# Redesigning a minibinder for a bacterial DUF4280 protein

The target is a bacterial DUF4280 domain-containing protein: MADAVVAMAQLQCTCGDAPTPLWVTSQMTVKIGNQYAATVMDHAPMANIKPFGTCKTLTASASGVPTPCVPATTSPWSPGSTSVVKIGNFNALLSTDKLACSVGGMISITQAGQSGTVDT

The starting minibinder is: SPSPAEMAAYYEAAARIYEALLARLPDIDYSKQDPKKYGNTAEGRRATFRRLFERNRDFFRRLRDEQ

Modelled complex:
């Protein structure tokens, strides 16, 4: 099952060496567990998608000199399931969605930022 | 959250990283890059990376200018 994703979700890139949290700017109305719900539009470099430490691809392109990740996330998140949930005019971001970096990395959501259902 | 000026500075720095990669392109050994993703020859892979770095440099310059 795909989980809804919120601000401070943990992200990872296949070319990075450190995870980074997701920053939400696409909407500031809907919260889940006291965090803003993310949408597929939360993909802007530096504003939503922070560097993943050192990038293996860019490092190789710099003759092995460690080169920081510069997220080249030019397109919105792509669906990873058949589920569709709307927040206003945008699709909610789901934990199975993927984000491509143009240097060849694939960004995934490793922690949705909110726990599953909690029974008392 | 960052101001527009701080965001412009971030995007300028990103563009400069790609400019530095473009300046180093003639000296980089692309024989290790995945041929399925980037082309069958090292020269083809270099051309692919040149186009990618130029596109990304220009993308970040546009983001900088939009702040």
């Amino acid at each position: 099952m795909a989980d809804a994703v919120v601000a401070m979700a943990q992200l990872q890139c296949t070319c990075g060496d450190a995870p980074t949290p997701l920053w939400v700017t696409s909407q500031m109305t809907v919260k889940i567990g006291n965090q803003y719900a993310a949408t597929v539009m939360d993909h802007a470099p530096m504003a939503n998608i922070k560097p993943f430490g050192t990038c293996k691809t860019l490092t190789a392109s710099a003759s092995g000199v460690p080169t920081p990740c510069v997220p080249a996330t030019t397109s919105p998140w792509s669906p990873g399931s058949t589920s569709v949930v709307k927040i206003g005019n945008f699709n909610a971001l789901l934990s199975t969605d993927k984000l491509a970096c143009s240097v060849g990395g694939m960004i995934s959501i490793t922690q949705a930022g909110q726990s599953g259902t909690v029974d008392t | 959250s960052p101001s527009p000026a701080e965001m412009a500075a971030y995007y300028e720095a990103a563009a400069r990283i790609y400019e530095a990669l473009l300046a180093r392109l003639p000296d980089i050994d692309y024989s290790k890059q995945d041929p399925k993703k980037y082309g069958n020859t090292a020269e083809g892979r270099r051309a692919t990376f040149r186009r990618l770095f130029e596109r990304n440099r220009d993308f970040f310059r546009r983001l900088r200018d939009e702040q």

All structures and binding effects described here come from computation, not from measurement.

## Around the target's Val70 and Ala62

What does A14Y/L52V do? Ala14, on the binder's first helix, only grazes the target's Val70, while Leu52, on the second, rests against the target's Ser102 and Val103. The design ranks lower than the start, and the model cannot place it reliably. Either the added bulk at 14 or the shorter reach at 52 could be responsible.

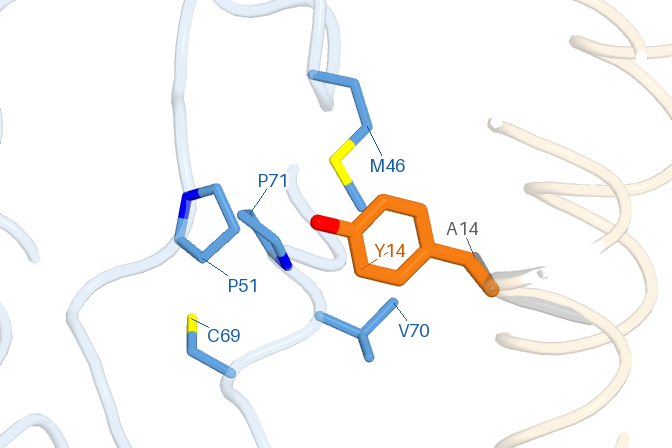
A14Y laid onto the earlier pose near target Met46, Pro51, Cys69, Val70 and Pro71, with the old side chain gray, the new one orange and target residues blue. These views use one predicted model apiece and draw its polar contacts as dashes; a bond that most other predictions lack is treated as absent in the text.

How does Q33F fare in the binder's loop, where Gln33 just brushes the target's Ala60? Predicted binding is about the same, so the start remains the working design. The new ring lies against Ala60, the binder's Tyr18 gains a hydrogen bond to the backbone of target Val70, and its Arg24 meets target Ala62. These extra contacts bring no clear benefit.

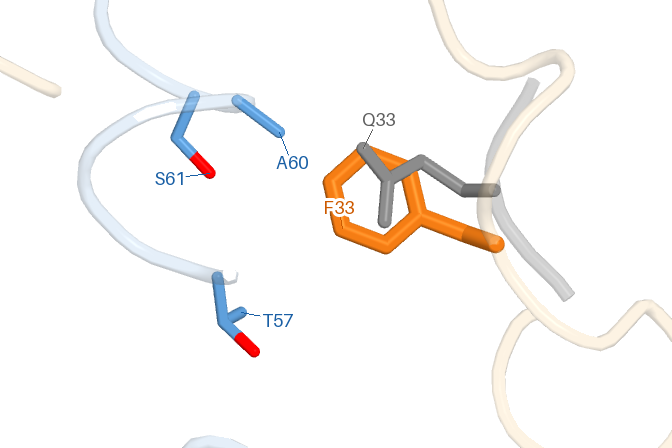
Q33F beside target Thr57, Ala60 and Ser61.

What if L21V shortens the first-helix leucine that touches the target's Ala62? The ranking hardly moves, and the change is not kept. Val21 contacts target Ser61 instead, while the binder's Ile17 and Arg24 pick up target Pro68 and Ala62, respectively. This edge seems able to accommodate either nonpolar side chain.

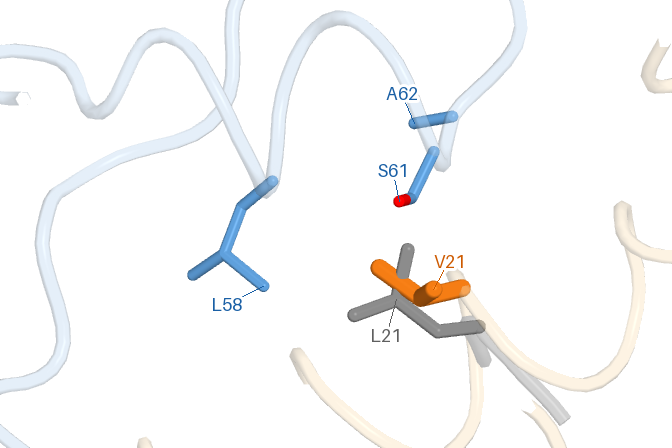
L21V with target Leu58, Ser61 and Ala62.

What happens when Y18F removes the hydroxyl from a binder ring lying against the target's Val70 and Val103? The change is predicted to strengthen binding, and this becomes the working design. Phe18 touches the same valines, so the contacts alone do not explain the gain. A plausible reason is that these greasy side chains offer a hydroxyl nothing to replace the water it gives up on burial.

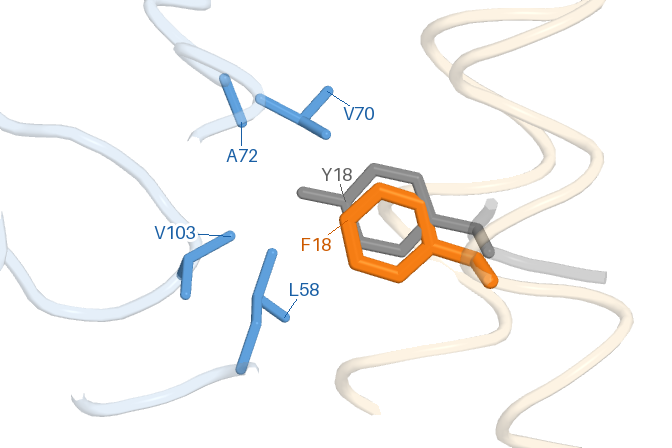
Y18F among target Leu58, Val70, Ala72 and Val103.

## The second helix and the aromatic contacts

How does L52F play out, putting a ring where the binder's Leu52 meets the target's Val103? This design is less likely to bind, by the model, and has no dependable bound structure. The site may fit leucine's shape better than that of a broad, rigid ring.

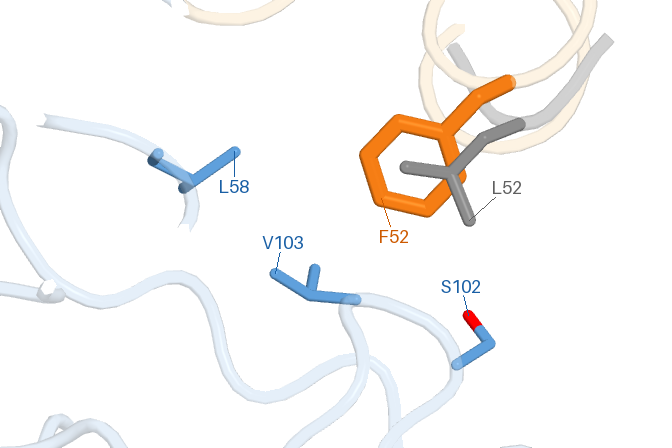
L52F near target Leu58, Ser102 and Val103.

And F49Y, which adds a hydroxyl to a second-helix ring that only skims the target's Ser61? It ranks higher and joins Y18F in the working design. Tyr49 now sits firmly against Ser61. In the binder's loop, Tyr30 also reaches that serine, and Ile28 moves from it to target Ala62. The gain may come from how the whole neighborhood settles against the target's helix.

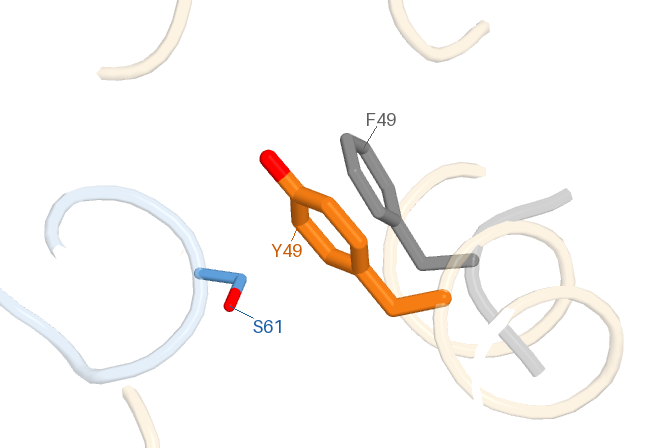
F49Y next to target Ser61.

What comes of Y38W/N56R? The binder's Tyr38, in the loop, has no consistent target contact, while its Asn56 hydrogen-bonds to the target's Ser102. The result is expected to be a much weaker binder, and no reliable placement emerges. Arginine may be too long to reproduce asparagine's close-range bond, though the tryptophan could also contribute.

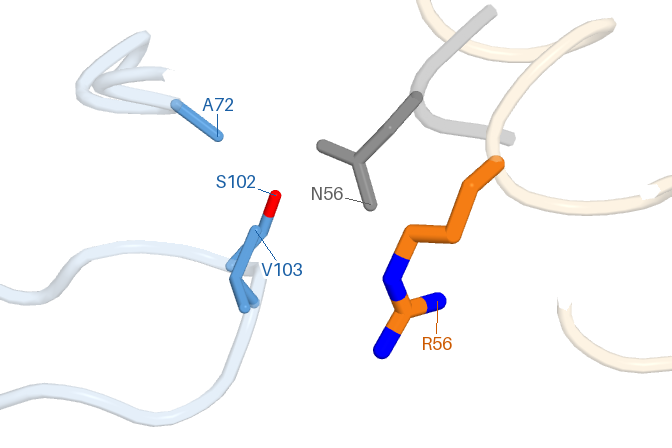
N56R with target Ala72, Ser102 and Val103.

What about exchanging two rings with Y30H/F60W? The binder's Tyr30 leans on target Ser61 and hydrogen-bonds to its backbone, and Phe60 nestles among target Pro45, Val70 and Ala72. The pair ranks far lower, with no trustworthy complex to inspect. Histidine may fall short of the backbone, tryptophan may overfill its hollow, or both.

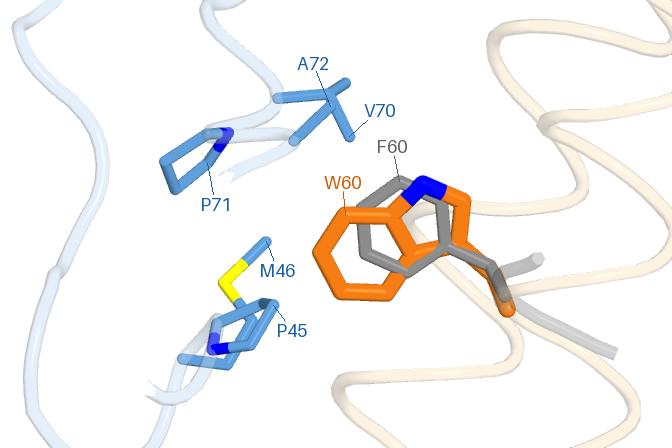
F60W among target Pro45, Met46, Val70, Pro71 and Ala72.

How does the site formed by target Val70 and Val103 respond when F18W enlarges the binder ring touching both? The change is predicted to weaken binding greatly, and the binder's position becomes uncertain. Phenylalanine outranks both tyrosine and tryptophan here, which suggests a snug site that prefers a compact, wholly nonpolar ring.

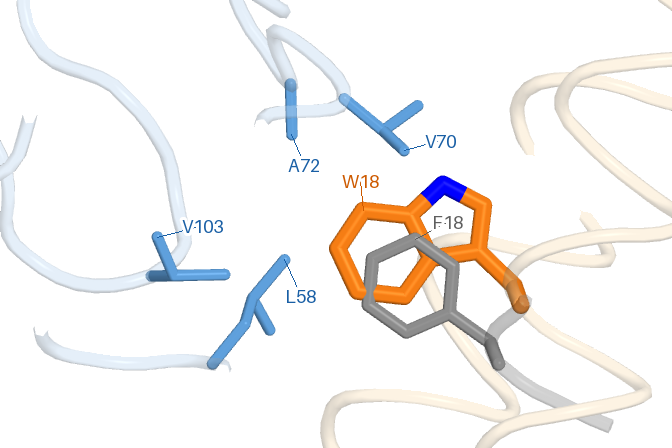
F18W among target Leu58, Val70, Ala72 and Val103.

## The binder's loop and the helices flanking it

What follows from A14I/Q33F? The binder's Ala14 still has only a glancing contact with target Val70, but in the current working design Gln33 hydrogen-bonds to the backbone of target Ala60. By the model, this design is far less likely to bind, and it finds no convincing fit. Phenylalanine's side chain cannot make that bond, and isoleucine suits a helix less well than alanine, so either change might be at fault.

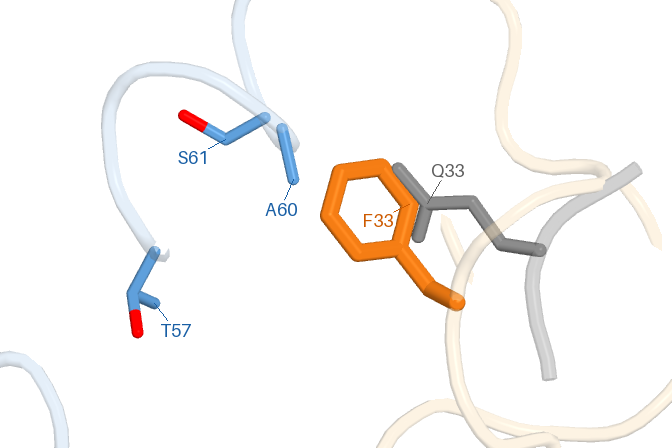
Q33F laid onto the earlier pose, with target Thr57, Ala60 and Ser61.

What does Y49L/N56V do to the second helix, where Tyr49 presses on target Ser61 and Asn56 bonds to target Ser102? The design ranks lower. Val56 finds target Ala72 but cannot keep the hydrogen bond, and Leu49 makes no lasting contact. The binder's Ile28 also lets go of target Ala62, and its Tyr30 loses both its bond and its packing with Ser61. A ring at 49 may help support the loop, although the two changes cannot be separated.

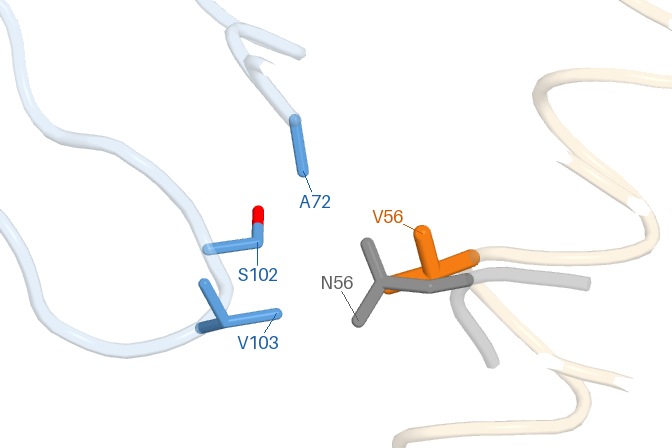
N56V with target Ala72, Ser102 and Val103.

What does Q33F do alone, now that the binder's Gln33 bonds to the backbone of target Ala60? It is predicted to weaken binding sharply, leaving no well-defined complex. The same change is neutral in the starting design, where the glutamine hardly meets the target, so its cost probably reflects the hydrogen bond formed since. It could also account for the A14I/Q33F result without any harm from isoleucine.

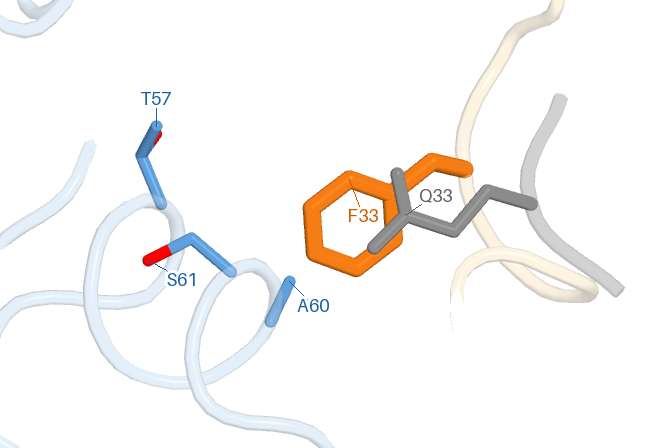
Q33F overlaid on the earlier pose beside target Thr57, Ala60 and Ser61.

And I28T, which puts a smaller, more polar residue where the binder's loop touches target Ala62 and Ser63? This design ranks far lower, and the model cannot settle on a position for it. With the loop arranged as it is in this working design, isoleucine's nonpolar bulk may be needed to hold it against the target.

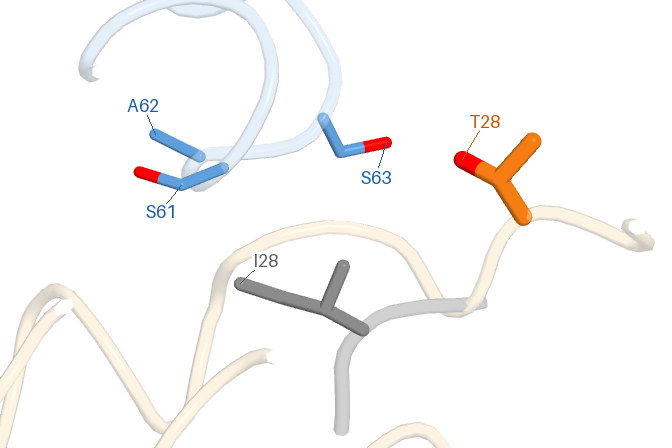
I28T laid onto the earlier pose, with target Ser61, Ala62 and Ser63.

How does A14F/I17T affect the first helix, where Ala14 grazes target Val70 and Ile17 lies against it? The design is expected to be a stronger binder, and both changes are carried forward. Phe14 spreads across target Met46, Val70 and Pro71, and Thr17 keeps the Val70 contact, while the binder's Tyr11 gives up Met46. Covering this nonpolar patch with a ring is a likely source of the gain, but the threonine may share the credit.

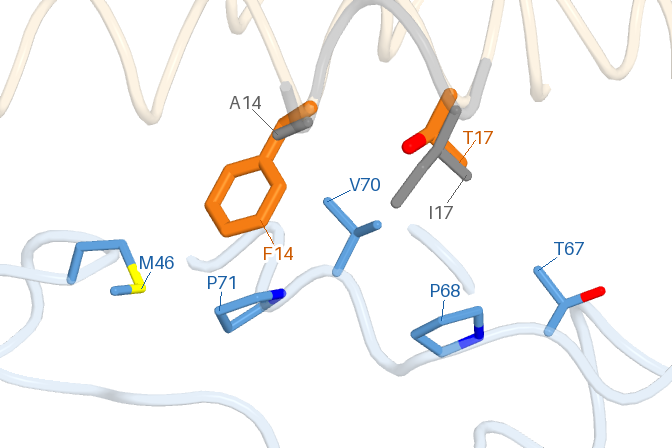
A14F/I17T with target Met46, Thr67, Pro68, Val70 and Pro71.

What about Q33F/L63K on this new working design? The binder's Gln33 still bonds to the backbone of target Ala60, and Leu63, near the end of the second helix, covers target Pro45. The pair is predicted to weaken binding greatly, and no credible arrangement results. Losing the glutamine may be enough, though a charged lysine is also a doubtful partner for proline's nonpolar ring.

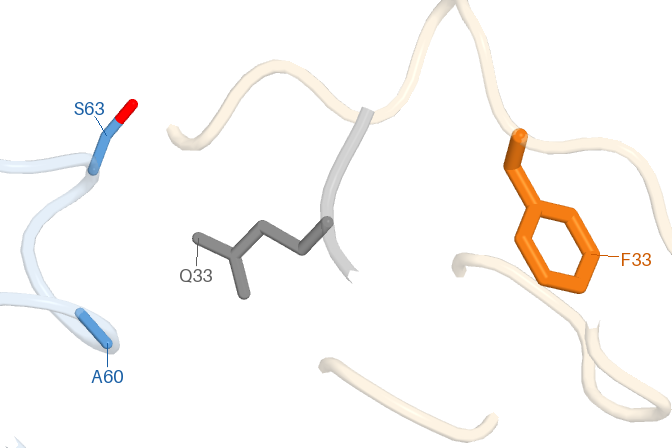
Q33F laid onto the earlier pose near target Ala60 and Ser63.

What happens with I28T/Y49F, given that the binder's Ile28 touches target Ala62 and Ser63, and its Tyr49 touches target Ser61? The combination ranks higher and becomes the working design. Thr28 moves onto Ser61, and Phe49 onto target Thr57. The binder's Leu21 also reaches Ser61, while its Arg24 lies against Ala62 and hydrogen-bonds to that residue's backbone. In exchange, the binder's Tyr30 and Gln33 lose their bonds to the backbones of target Ser61 and Ala60.

This is surprising, since I28T alone ranks far lower in an earlier design and Y49F undoes an earlier gain. Together they may allow the loop to seat differently, although A14F/I17T is now present too and could matter.

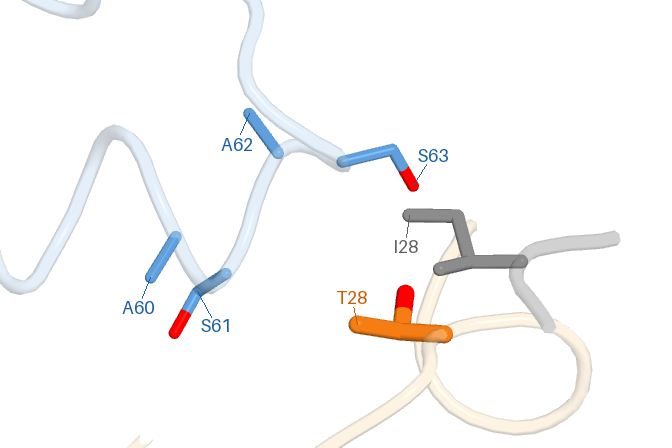
I28T beside target Ala60, Ser61, Ala62 and Ser63.

## The target's Met46 patch and the stretch around Val103

What is the effect of F14A/K32G? The binder's Phe14 covers target Met46, Val70 and Pro71, while Lys32, in the loop, lightly touches target Ala60. The design is less likely to bind, by the model. It sits differently on the target, and neither new residue keeps a regular contact. That fits an anchoring role for Phe14, though glycine could also loosen the loop.

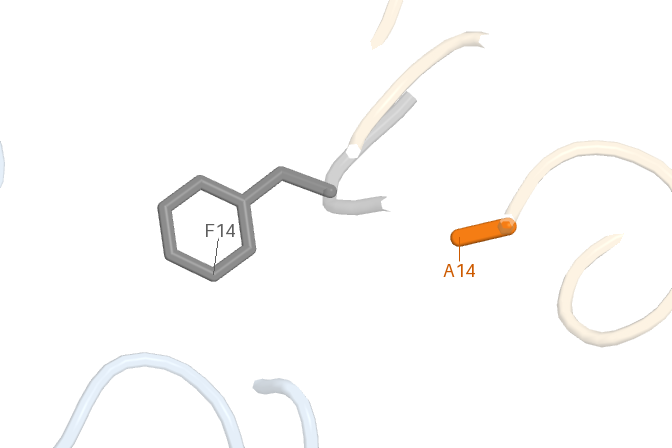
F14A with the old binder laid onto the new pose and no target residue close enough to draw.

How does K37L fare, replacing a loop lysine that hydrogen-bonds to the backbone of target Gly104? It ranks far lower. The binder adopts a different pose, with Leu37 against the target's Trp23. The lysine's bond probably helps locate the loop, and a nonpolar contact elsewhere seems a poor substitute.

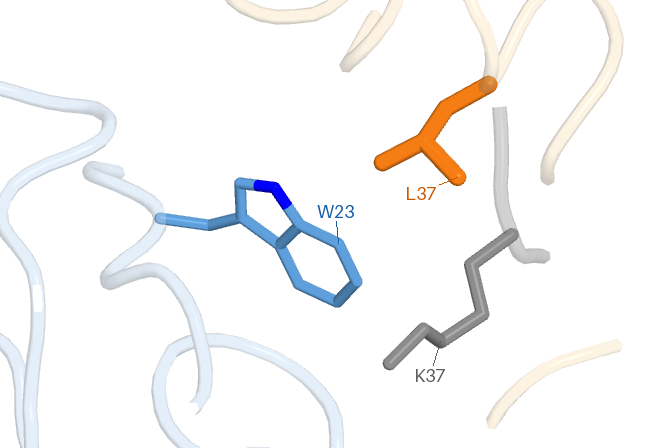
K37L near target Trp23, with the old binder laid onto the new pose.

And L52S, now that the binder's Leu52 only skims target Ser102 and Val103? This design is expected to be a far weaker binder, and its placement is unresolved. Such light contacts do not explain so large a loss. Leucine may stabilize the binder's own helix or shelter nearby interactions in a way that small, polar serine cannot.

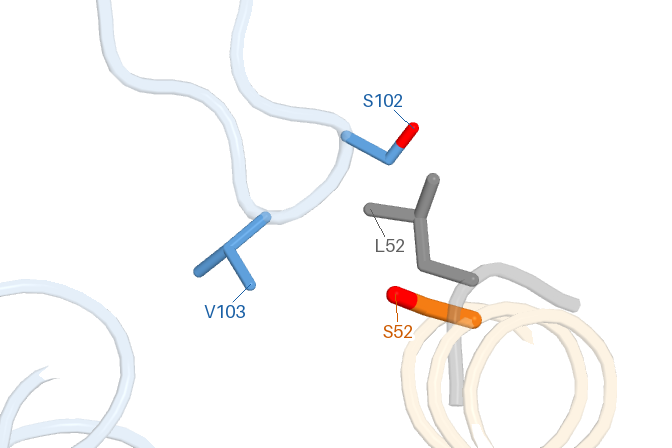
L52S beside target Ser102 and Val103.

## The interface as a whole

The best design overall carries A14F/I17T/Y18F/I28T, with position 49 back at its original phenylalanine. It ranks far higher than the start, and its interface is predicted with confidence.

Its sequence is: SPSPAEMAAYYEAFARTFEALLARLPDTDYSKQDPKKYGNTAEGRRATFRRLFERNRDFFRRLRDEQ

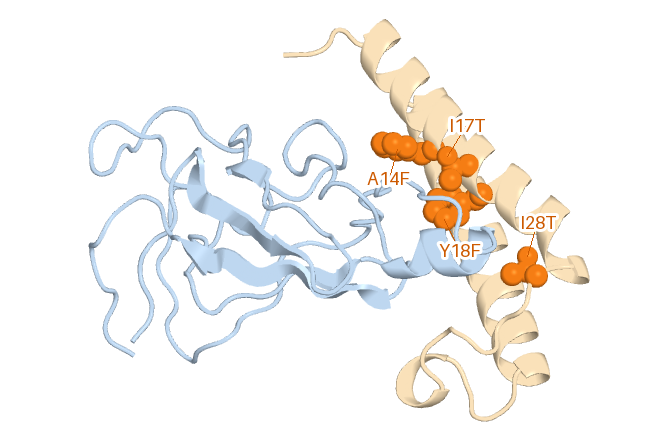
The whole final complex, with the target pale blue, the binder pale orange and side chains that differ from the start as orange spheres.

The predictions favor a binder that covers the target's nonpolar surface around Val70 with phenylalanines. Besides touching that valine, binder Phe14 reaches target Met46 and Pro71, Phe18 reaches target Val103, and Phe60 reaches target Pro45 and Ala72. The binder's Met7, Tyr10, Tyr11 and Leu63 extend the cover around target Pro45 and Met46, and threonine suffices at 17.

Around this core, they favor polar side chains that can form hydrogen bonds. In the best design, binder Arg24 bonds to target Ala62, Gln33 to target Thr57 and Ser61, Lys37 to target Gly104, Tyr38 to target Val103, and Asn56 to target Ser102. Leucine is preferred at binder position 52 despite its light contact. Positions 28 and 49 are best chosen together, keeping a ring at 49: isoleucine does well with tyrosine, and threonine with phenylalanine in the final setting.

The predictions argue against tryptophan or tyrosine at 18, phenylalanine or serine at 52, and greasy replacements for Gln33 or Lys37 once these are bonded to the target. Replacing the binder's Asn56, enlarging Phe60 and putting a charge at 63 also look unfavorable, though that evidence comes only from paired changes.